# Fitting a minibinder to a LysR family regulator

A site that mixes oily side chains, charges and exposed backbone poses a chemical problem: a binder must cover the nonpolar surface while giving the polar groups partners to replace water. The target here, a LysR family transcriptional regulator from Enterobacteriaceae, presented such a site to a 64-residue, three-helix minibinder. All structures, and all verdicts on whether an edit strengthened, weakened or preserved binding, were computed rather than measured.

Target sequence: MELRQLRYFVRIIETGSMGSAAQDLDIGVSALSQQMSRLENELAIRLLQRTSRGVTPTNAGLAFYSQAQLALRHADNAILAAREARLSGHVSVGMAPSTASILGILYPCHAGKLCRCPTACGGKLVR

Starting binder: HRSEADIFREDSRRVIRKEKDERELKKLRLYFIRAYAEFAQAGDPELARAGAEMFEEVLERLAQ

Here is the predicted structure of the unmutated complex.
């Protein structure tokens, strides 16, 4: 399993289209499809399905998507940490990864739109 | 008494139903798949399920 396969998978899920994902990734649709087949064969698990609504995740694909996104954030943070240590001459210790912000996303609110302030939009959703 | 997941579903349906533009529905599609991932990563299975359900509802709207 390769990190580029995770990047490809995440992009397919988020665009809903092999063509759109291939365009965003600047690769051929055939190459993208081949990499996804290799990933699914290695896992022996189907992650993607074609429907009338486009390319969507299976139930296993949903679970994989959440973890793949997190894994990619950790990989990127490792690179940034190494680069920062080289440039500063210091090892970054205890740096929290900027991989998650539960309250950093917009929330649906009773006004029928996405809002940045969860307390103003529906205080019972806020943690 | 409604759970946080029920409130999320109710407010999300209101947002989805108000939106008529296909481009904006695609933004909601991206929002809800990411919301699912954030809820799942936070270890909140009820909210994660709600996120996945709203993602499916946006897909149904896009298919119309």

Each round made two binder edits to the best design so far, so neither edit could take sole credit or blame.

## Round 1: arginine 29 to lysine, leucine 30 to isoleucine

Once these edits entered helix 2, the binder became a much weaker one in the prediction. Arg29 had hydrogen-bonded to the backbone of target Ile13 and Val55, whereas Lys29 bonded to that of Thr15. Lysine's single amino group may have been a poor substitute for arginine's broad guanidinium. Ile30 kept leucine's contact with target Glu14. The starting design remained the best so far.

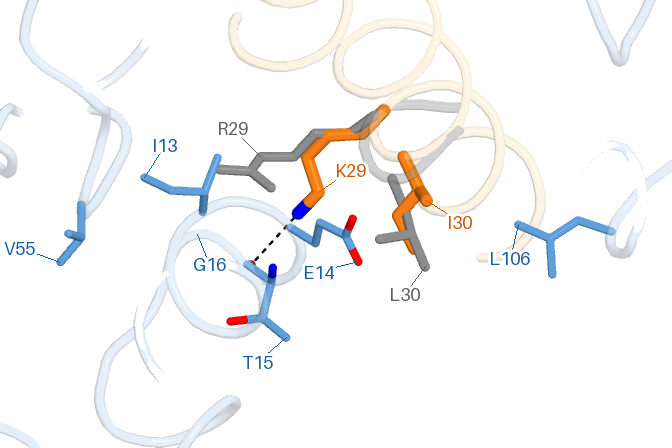
Arginine 29 to lysine and leucine 30 to isoleucine near target Ile13, Glu14, Thr15 and Val55, with old side chains gray, new ones orange and target residues blue. Throughout, dashed lines are the polar contacts of just the one model drawn; only those that persist from model to model count as bonds in the text.

## Round 2: alanine 52 to glycine, glutamate 60 to glycine

In this binder, the two glycines reduced predicted binding and were not kept. Ala52 had grazed target Leu62, but Gly52 made no lasting contact, while position 60 stayed at the fringe of target Arg53. With so little contact to lose, glycine's tendency to loosen helices, here helix 3, was a plausible cause.

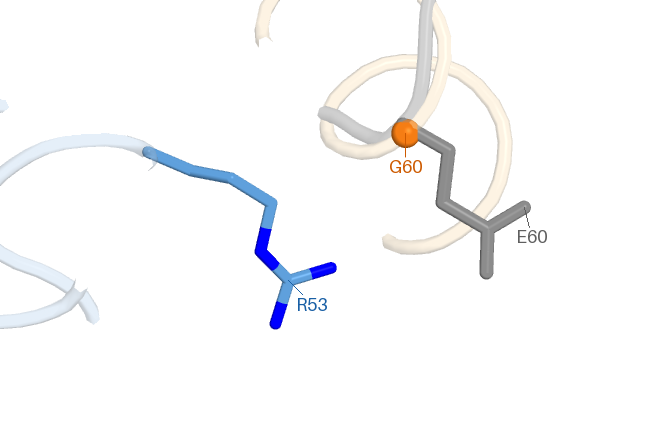
Glutamate 60 to glycine beside target Arg53.

## Round 3: aspartate 11 to isoleucine, alanine 40 to leucine

The computed effect was strongly unfavorable for binding, and both edits were dropped. In helix 1, Asp11 had rested against target Pro108 and Cys109; Ile11 retained only Pro108. Leu40, like the alanine, merely brushed target Ser66. The binder shifted, and its Ser12, Arg14 and Val15 lost contacts, so added nonpolar bulk apparently bought little.

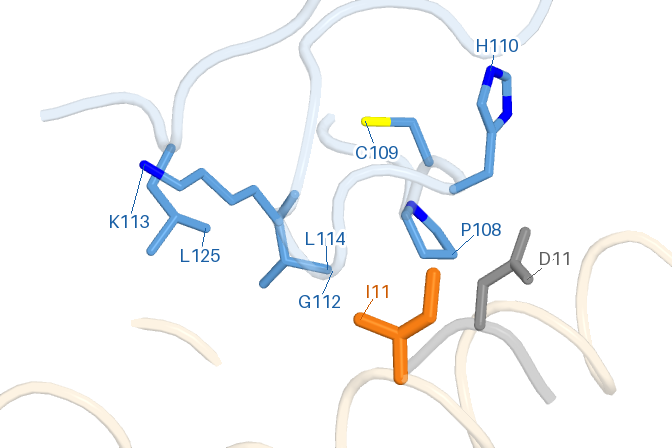
Aspartate 11 to isoleucine near target Pro108 and Cys109.

## Round 4: valine 15 to asparagine, leucine 47 to glutamine

Assessed against the target, this variant showed essentially no change in predicted affinity. Val15 had touched target Pro108, Gly112 and Lys113, while Asn15 met Leu114 in a shifted pose. Position 47, in helix 3, had no stable target contact either way. Valine's packing thus seemed dispensable, but the starting design stayed in place.

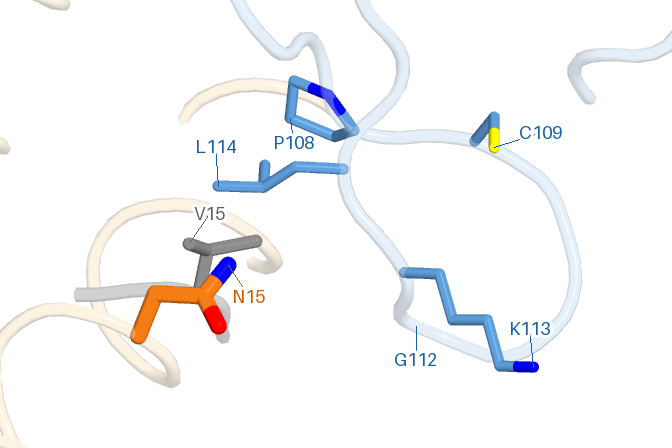
Valine 15 to asparagine among target Pro108, Gly112, Lys113 and Leu114.

## Round 5: phenylalanine 8 to serine, leucine 30 to phenylalanine

When this pair was tried, modelled binding dropped sharply. Phe8 had covered target Pro108 and Leu125, a nonpolar patch suited to a ring, whereas small, polar Ser8 only skimmed Tyr107. Phe30 still lay against target Glu14, but the binder moved and helix 1 lost further contacts. Neither edit was kept.

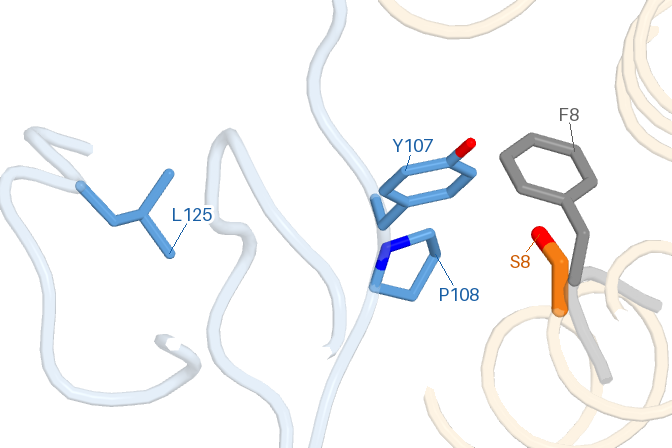
Phenylalanine 8 to serine near target Tyr107, Pro108 and Leu125.

## Round 6: aspartate 11 to leucine, phenylalanine 55 to methionine

These edits yielded a binder predicted to grip far less firmly than the best design so far, and they were discarded. Like isoleucine earlier, Leu11 kept target Pro108 but lost Cys109. In helix 3, Phe55 had leaned on target Pro57, a favorable ring-to-ring pairing, while flexible Met55 went to Leu62. The pose changed, and binder Arg29 lost its bond to target Val55.

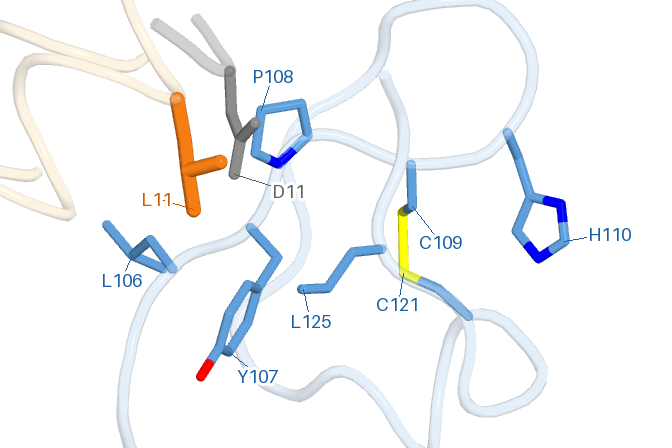
Aspartate 11 to leucine beside target Pro108 and Cys109.

## Round 7: serine 12 to leucine, phenylalanine 55 to glycine

With these edits in place, the binder was predicted to be much weaker, and it was set aside. Ser12 had touched target Pro108 and Phe55 target Pro57, but the variant could not be placed reliably. Crowding at position 12 or removal of the ring at 55 could have been responsible.

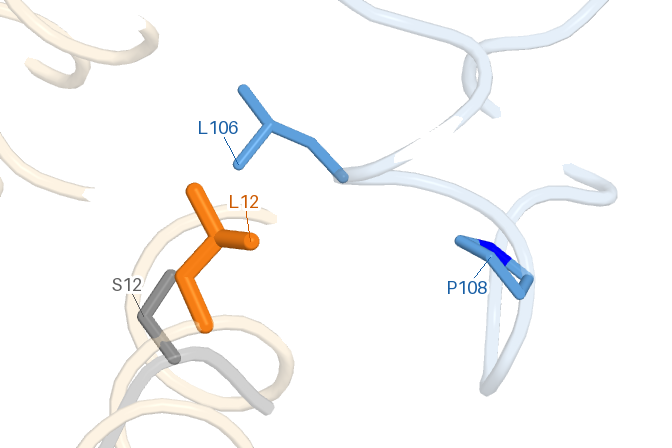
Serine 12 to leucine near target Leu106 and Pro108.

## Round 8: tyrosine 36 to phenylalanine, glutamate 38 to glutamine

These helix 2 edits reduced computed binding and were not retained. Phe36 preserved tyrosine's packing against target Leu62. Neutral Gln38 gave up glutamate's salt bridge to target Arg73 and settled against Ile105 and Leu106 as the binder shifted. Binder Gln41 gained a hydrogen bond to Arg73, perhaps too little to replace the charge pair.

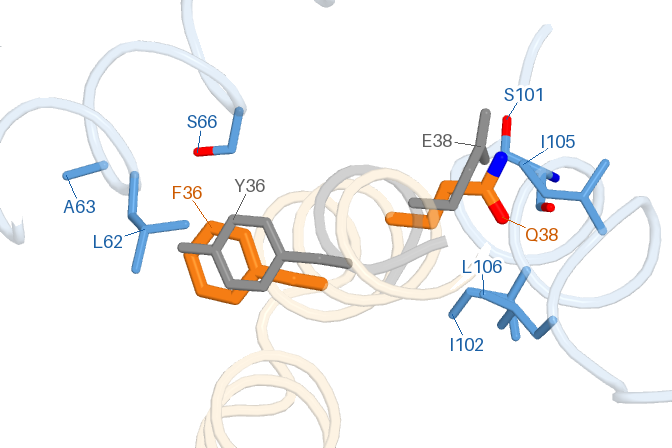
Glutamate 38 to glutamine and tyrosine 36 to phenylalanine near target Leu62, Ser66, Ile105 and Leu106.

## Round 9: tyrosine 31 to leucine, leucine 47 to glutamate

The predicted effect on binding was highly unfavorable, leaving the starting design ahead. Tyr31, in helix 2, had hydrogen-bonded to the backbone of target Leu106 and nestled against Leu106, Pro108 and Leu114. The variant had no dependable pose. Since position 47 lay off the interface and had tolerated glutamine, the lost ring was the likelier cause, although the new charge could have contributed.

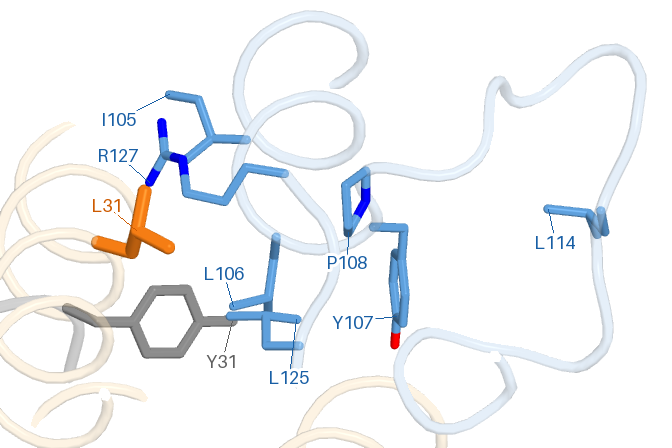
Tyrosine 31 to leucine near target Leu106, Pro108 and Leu114.

## Round 10: leucine 30 to histidine, alanine 63 to tyrosine

Set against the target, this variant showed a large loss in predicted affinity and was dropped. His30 added a hydrogen bond to target Glu14, and Tyr63, ending helix 3, added one to the backbone of target Arg53. However, binder Leu28 and Leu59 lost their packing, and binder Arg34 came near the like-charged target Arg73. These costs apparently outweighed the new bonds.

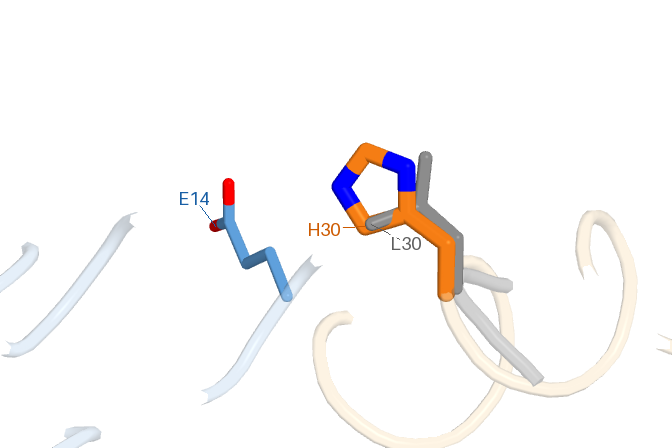
Leucine 30 to histidine beside target Glu14.

## Round 11: alanine 52 to valine, glutamate 60 to aspartate

When these edits were tried, modelled binding rose, and the variant became the best design so far. Val52 packed against target Leu62, which alanine had only grazed. Asp60 formed a salt bridge with target Arg53, where the longer glutamate had hardly made contact. The binder repositioned, bringing its Tyr36 onto target Tyr65 and pulling its Phe8 and Asp11 off target Pro108. A better fit along helices 2 and 3 seemingly repaid that loss.

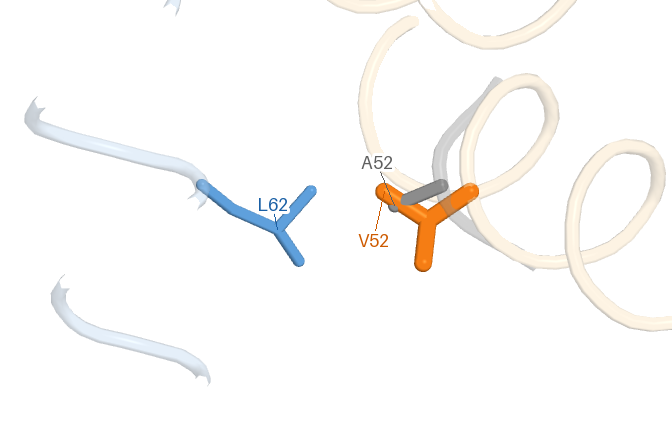
Alanine 52 to valine beside target Leu62.

## Round 12: phenylalanine 8 to glutamine, alanine 37 to isoleucine

This pair yielded a binder expected to hold far less firmly than the round 11 design, which was retained. No trustworthy pose emerged. Phe8 had by then only brushed target Arg116, whereas Ala37, in helix 2, sat close against target Tyr65 and Ser66. Branched isoleucine may not have fitted there.

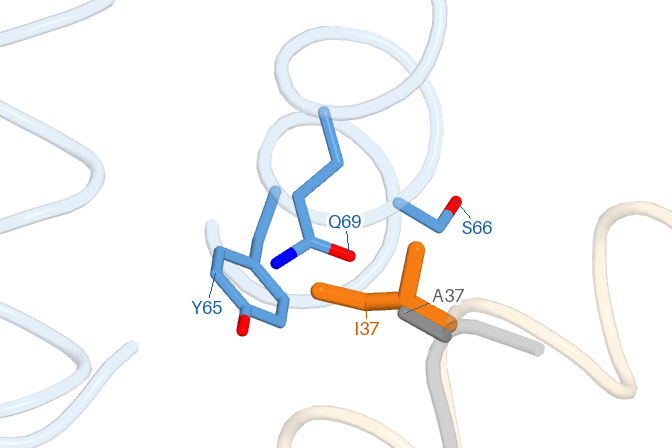
Alanine 37 to isoleucine near target Tyr65, Ser66 and Gln69, with the variant laid onto the earlier design's pose.

## Round 13: tyrosine 36 to valine, glutamine 41 to isoleucine

Once both edits were introduced, the binder became much weaker by prediction, so neither was kept. Tyr36 had packed against target Leu62 and Tyr65 and hydrogen-bonded to the Leu62 backbone; short Val36 scarcely reached Leu62. Ile41 still touched target Leu70 but could not reproduce glutamine's bond to the backbone of target Ser66. Contacts regained by binder Phe8 and Tyr31 in the shifted pose apparently did not compensate.

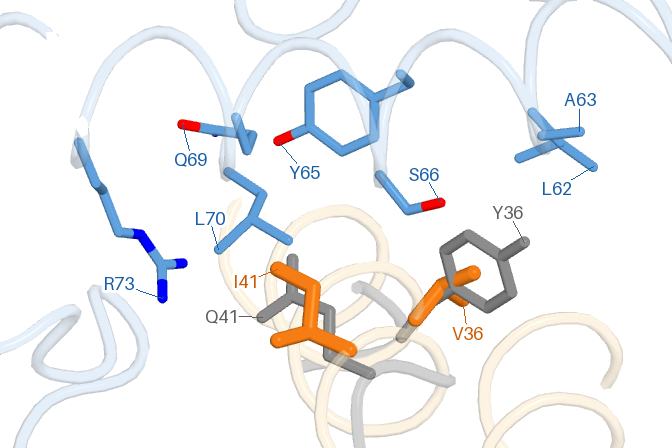
Glutamine 41 to isoleucine and tyrosine 36 to valine near target Leu62, Tyr65, Ser66 and Leu70.

## Round 14: leucine 30 to methionine, tyrosine 36 to leucine

Here the edits greatly reduced predicted binding and were discarded. Leu30 had lain against target Glu14 and Tyr36 against target Leu62 and Tyr65, but the new complex was too uncertain to interpret. Phenylalanine, valine and leucine at position 36 had now all appeared in setbacks, hinting that both ring and hydroxyl mattered.

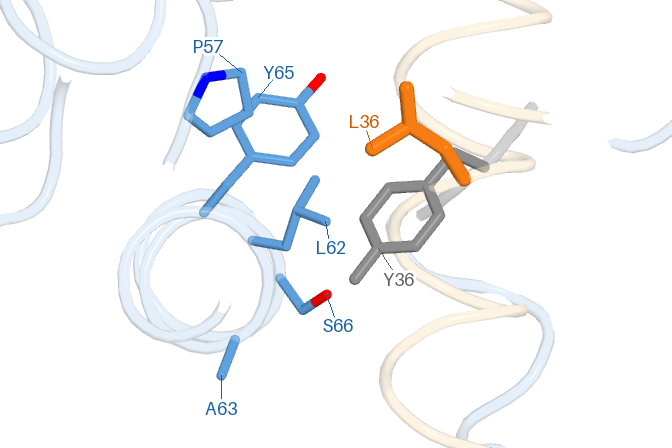
Tyrosine 36 to leucine near target Leu62, Tyr65 and Ser66.

## Round 15: glutamate 4 to tyrosine, alanine 63 to proline

The computed effect was unfavorable for binding, and the round 11 design stood. In a shifted pose, Tyr4 in helix 1 hydrogen-bonded to the backbone of target Leu106, where Glu4 had lacked a lasting partner. Pro63 lost alanine's faint contact with target Arg53. The contacts did not clearly explain the decline, though proline may have frayed the helix end.

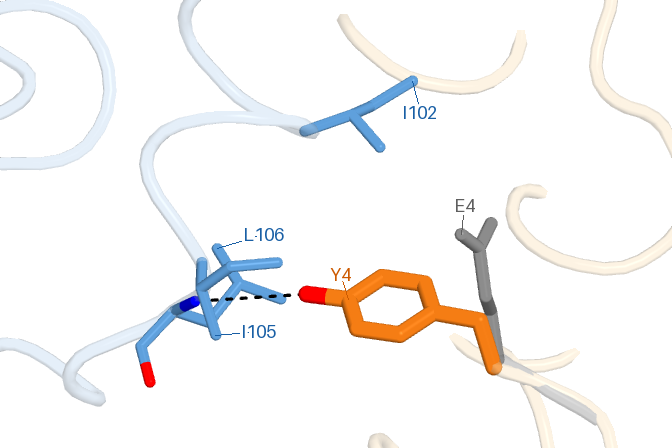
Glutamate 4 to tyrosine near target Ile102, Ile105 and Leu106, with the old binder laid onto the new pose.

## Round 16: leucine 30 to valine, tyrosine 31 to phenylalanine

Evaluated against the target, this variant gained predicted affinity and became the best design so far. In the round 11 pose, Tyr31 had rested on target Pro118; Phe31 instead settled among target Ile105, Leu106, Tyr107 and Leu114. Shedding the hydroxyl plausibly suited the ring to this oily patch. Val30 maintained the contact with target Glu14, and as the binder shifted, its Arg29 traded a backbone bond at target Ile13 for one at Thr15.

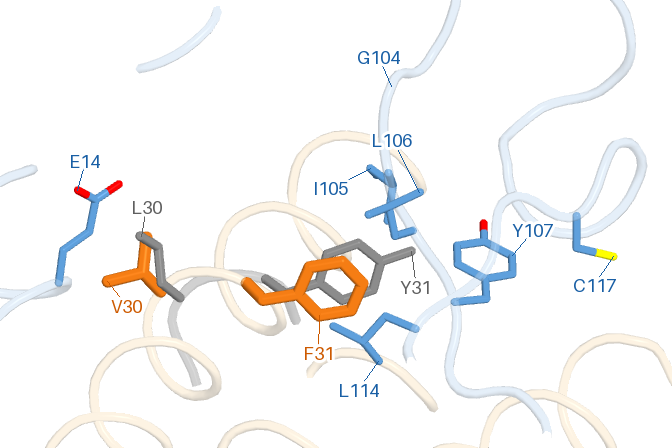
Tyrosine 31 to phenylalanine and leucine 30 to valine near target Glu14, Ile105, Leu106, Tyr107 and Leu114.

## Round 17: arginine 29 to glutamate, arginine 34 to glutamate

With these charge reversals in helix 2, modelled binding fell steeply, and they were not adopted. Arg29 had hydrogen-bonded to the backbone of target Glu14 and Thr15, and Arg34 had formed a salt bridge with Glu14 despite lying near target Arg11. The variant had no reliable pose, but glutamates would be expected to repel Glu14 and could not donate those bonds.

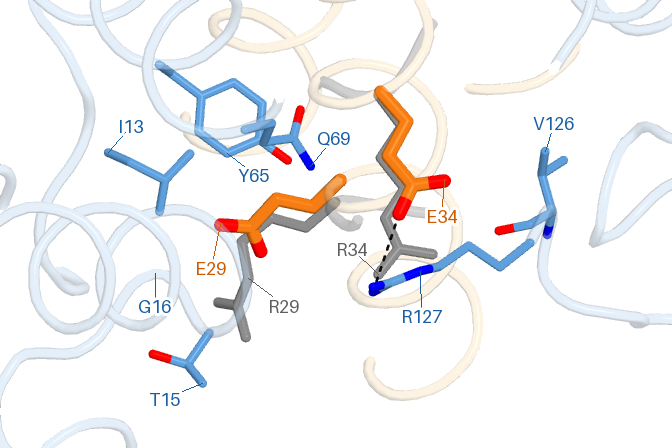
Arginine 29 to glutamate and arginine 34 to glutamate, shown with target Ile13, Thr15, Tyr65 and Gln69.

## Round 18: phenylalanine 39 to tyrosine, leucine 59 to aspartate

These edits yielded a binder predicted to grip much less firmly than the round 16 design, and they were dropped. In helix 2, Phe39 had packed against target Tyr107; Tyr39 moved to Leu106 and hydrogen-bonded to its backbone. Asp59 touched target Arg53, as leucine had, but formed no salt bridge, perhaps leaving its charge poorly compensated. The pose shifted, and binder Arg29 lost its packing against target Thr15.

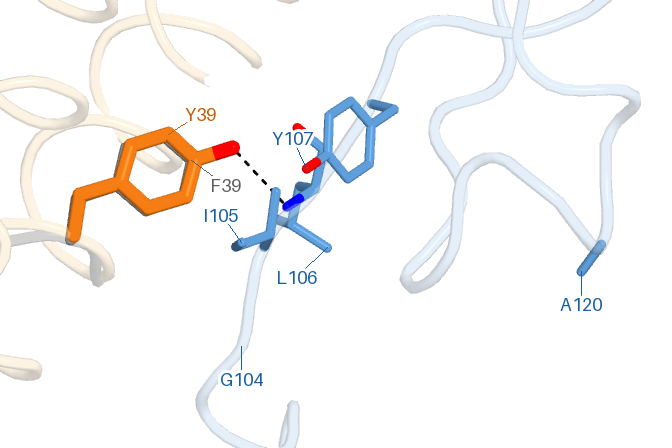
Phenylalanine 39 to tyrosine near target Leu106 and Tyr107.

## What the target wants from a binder

The best design overall came from round 16. It carried Val30, Phe31, Val52 and Asp60, had a confidently modelled interface, and was predicted to bind better than the start.

Final binder: HRSEADIFREDSRRVIRKEKDERELKKLRVFFIRAYAEFAQAGDPELARAGVEMFEEVLDRLAQ

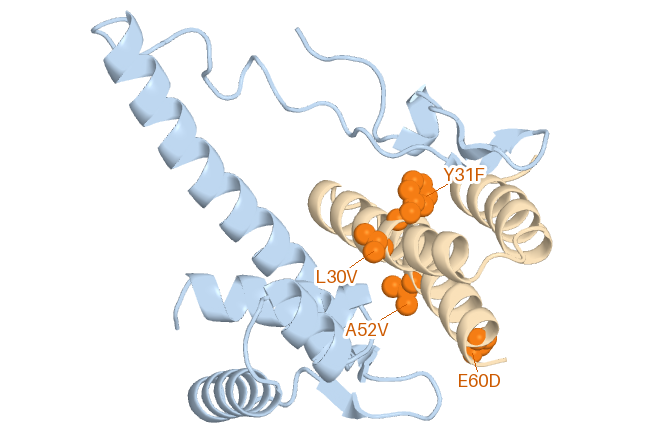
The whole final complex, with the target pale blue, the binder pale orange and side chains that differ from the start as orange spheres.

The predictions favored an interface centered on binder helix 2, although every lesson came from paired edits. That helix offered aromatic rings at positions 31 and 39 to the target's Ile105 to Tyr107 stretch, Ile33 and Tyr36 to target Tyr65, and a small alanine at 37 to target Tyr65 and Ser66. Its polar anchors were Arg29 and Gln41 for the target's backbone, Arg34 for target Glu14 and Glu38 for target Arg73. At position 30, compact valine was the only replacement found in an improved design.

On helix 3, the predictions favored nonpolar Val52 and Phe55 against target Leu62 and Pro57, with Leu59, Asp60 and Ala63 around target Arg53. Helix 1 contacts varied more, though designs retaining Phe8 and Asp11 fared best.

The changes to avoid, by these predictions, were removing the rings at 31, 36 or 55, enlarging position 37, neutralizing or reversing the charged anchors, and putting glycine or proline into helix 3. New hydrogen bonds did not guarantee a predicted gain; the improved designs paired modest changes in side-chain size with closer nonpolar packing.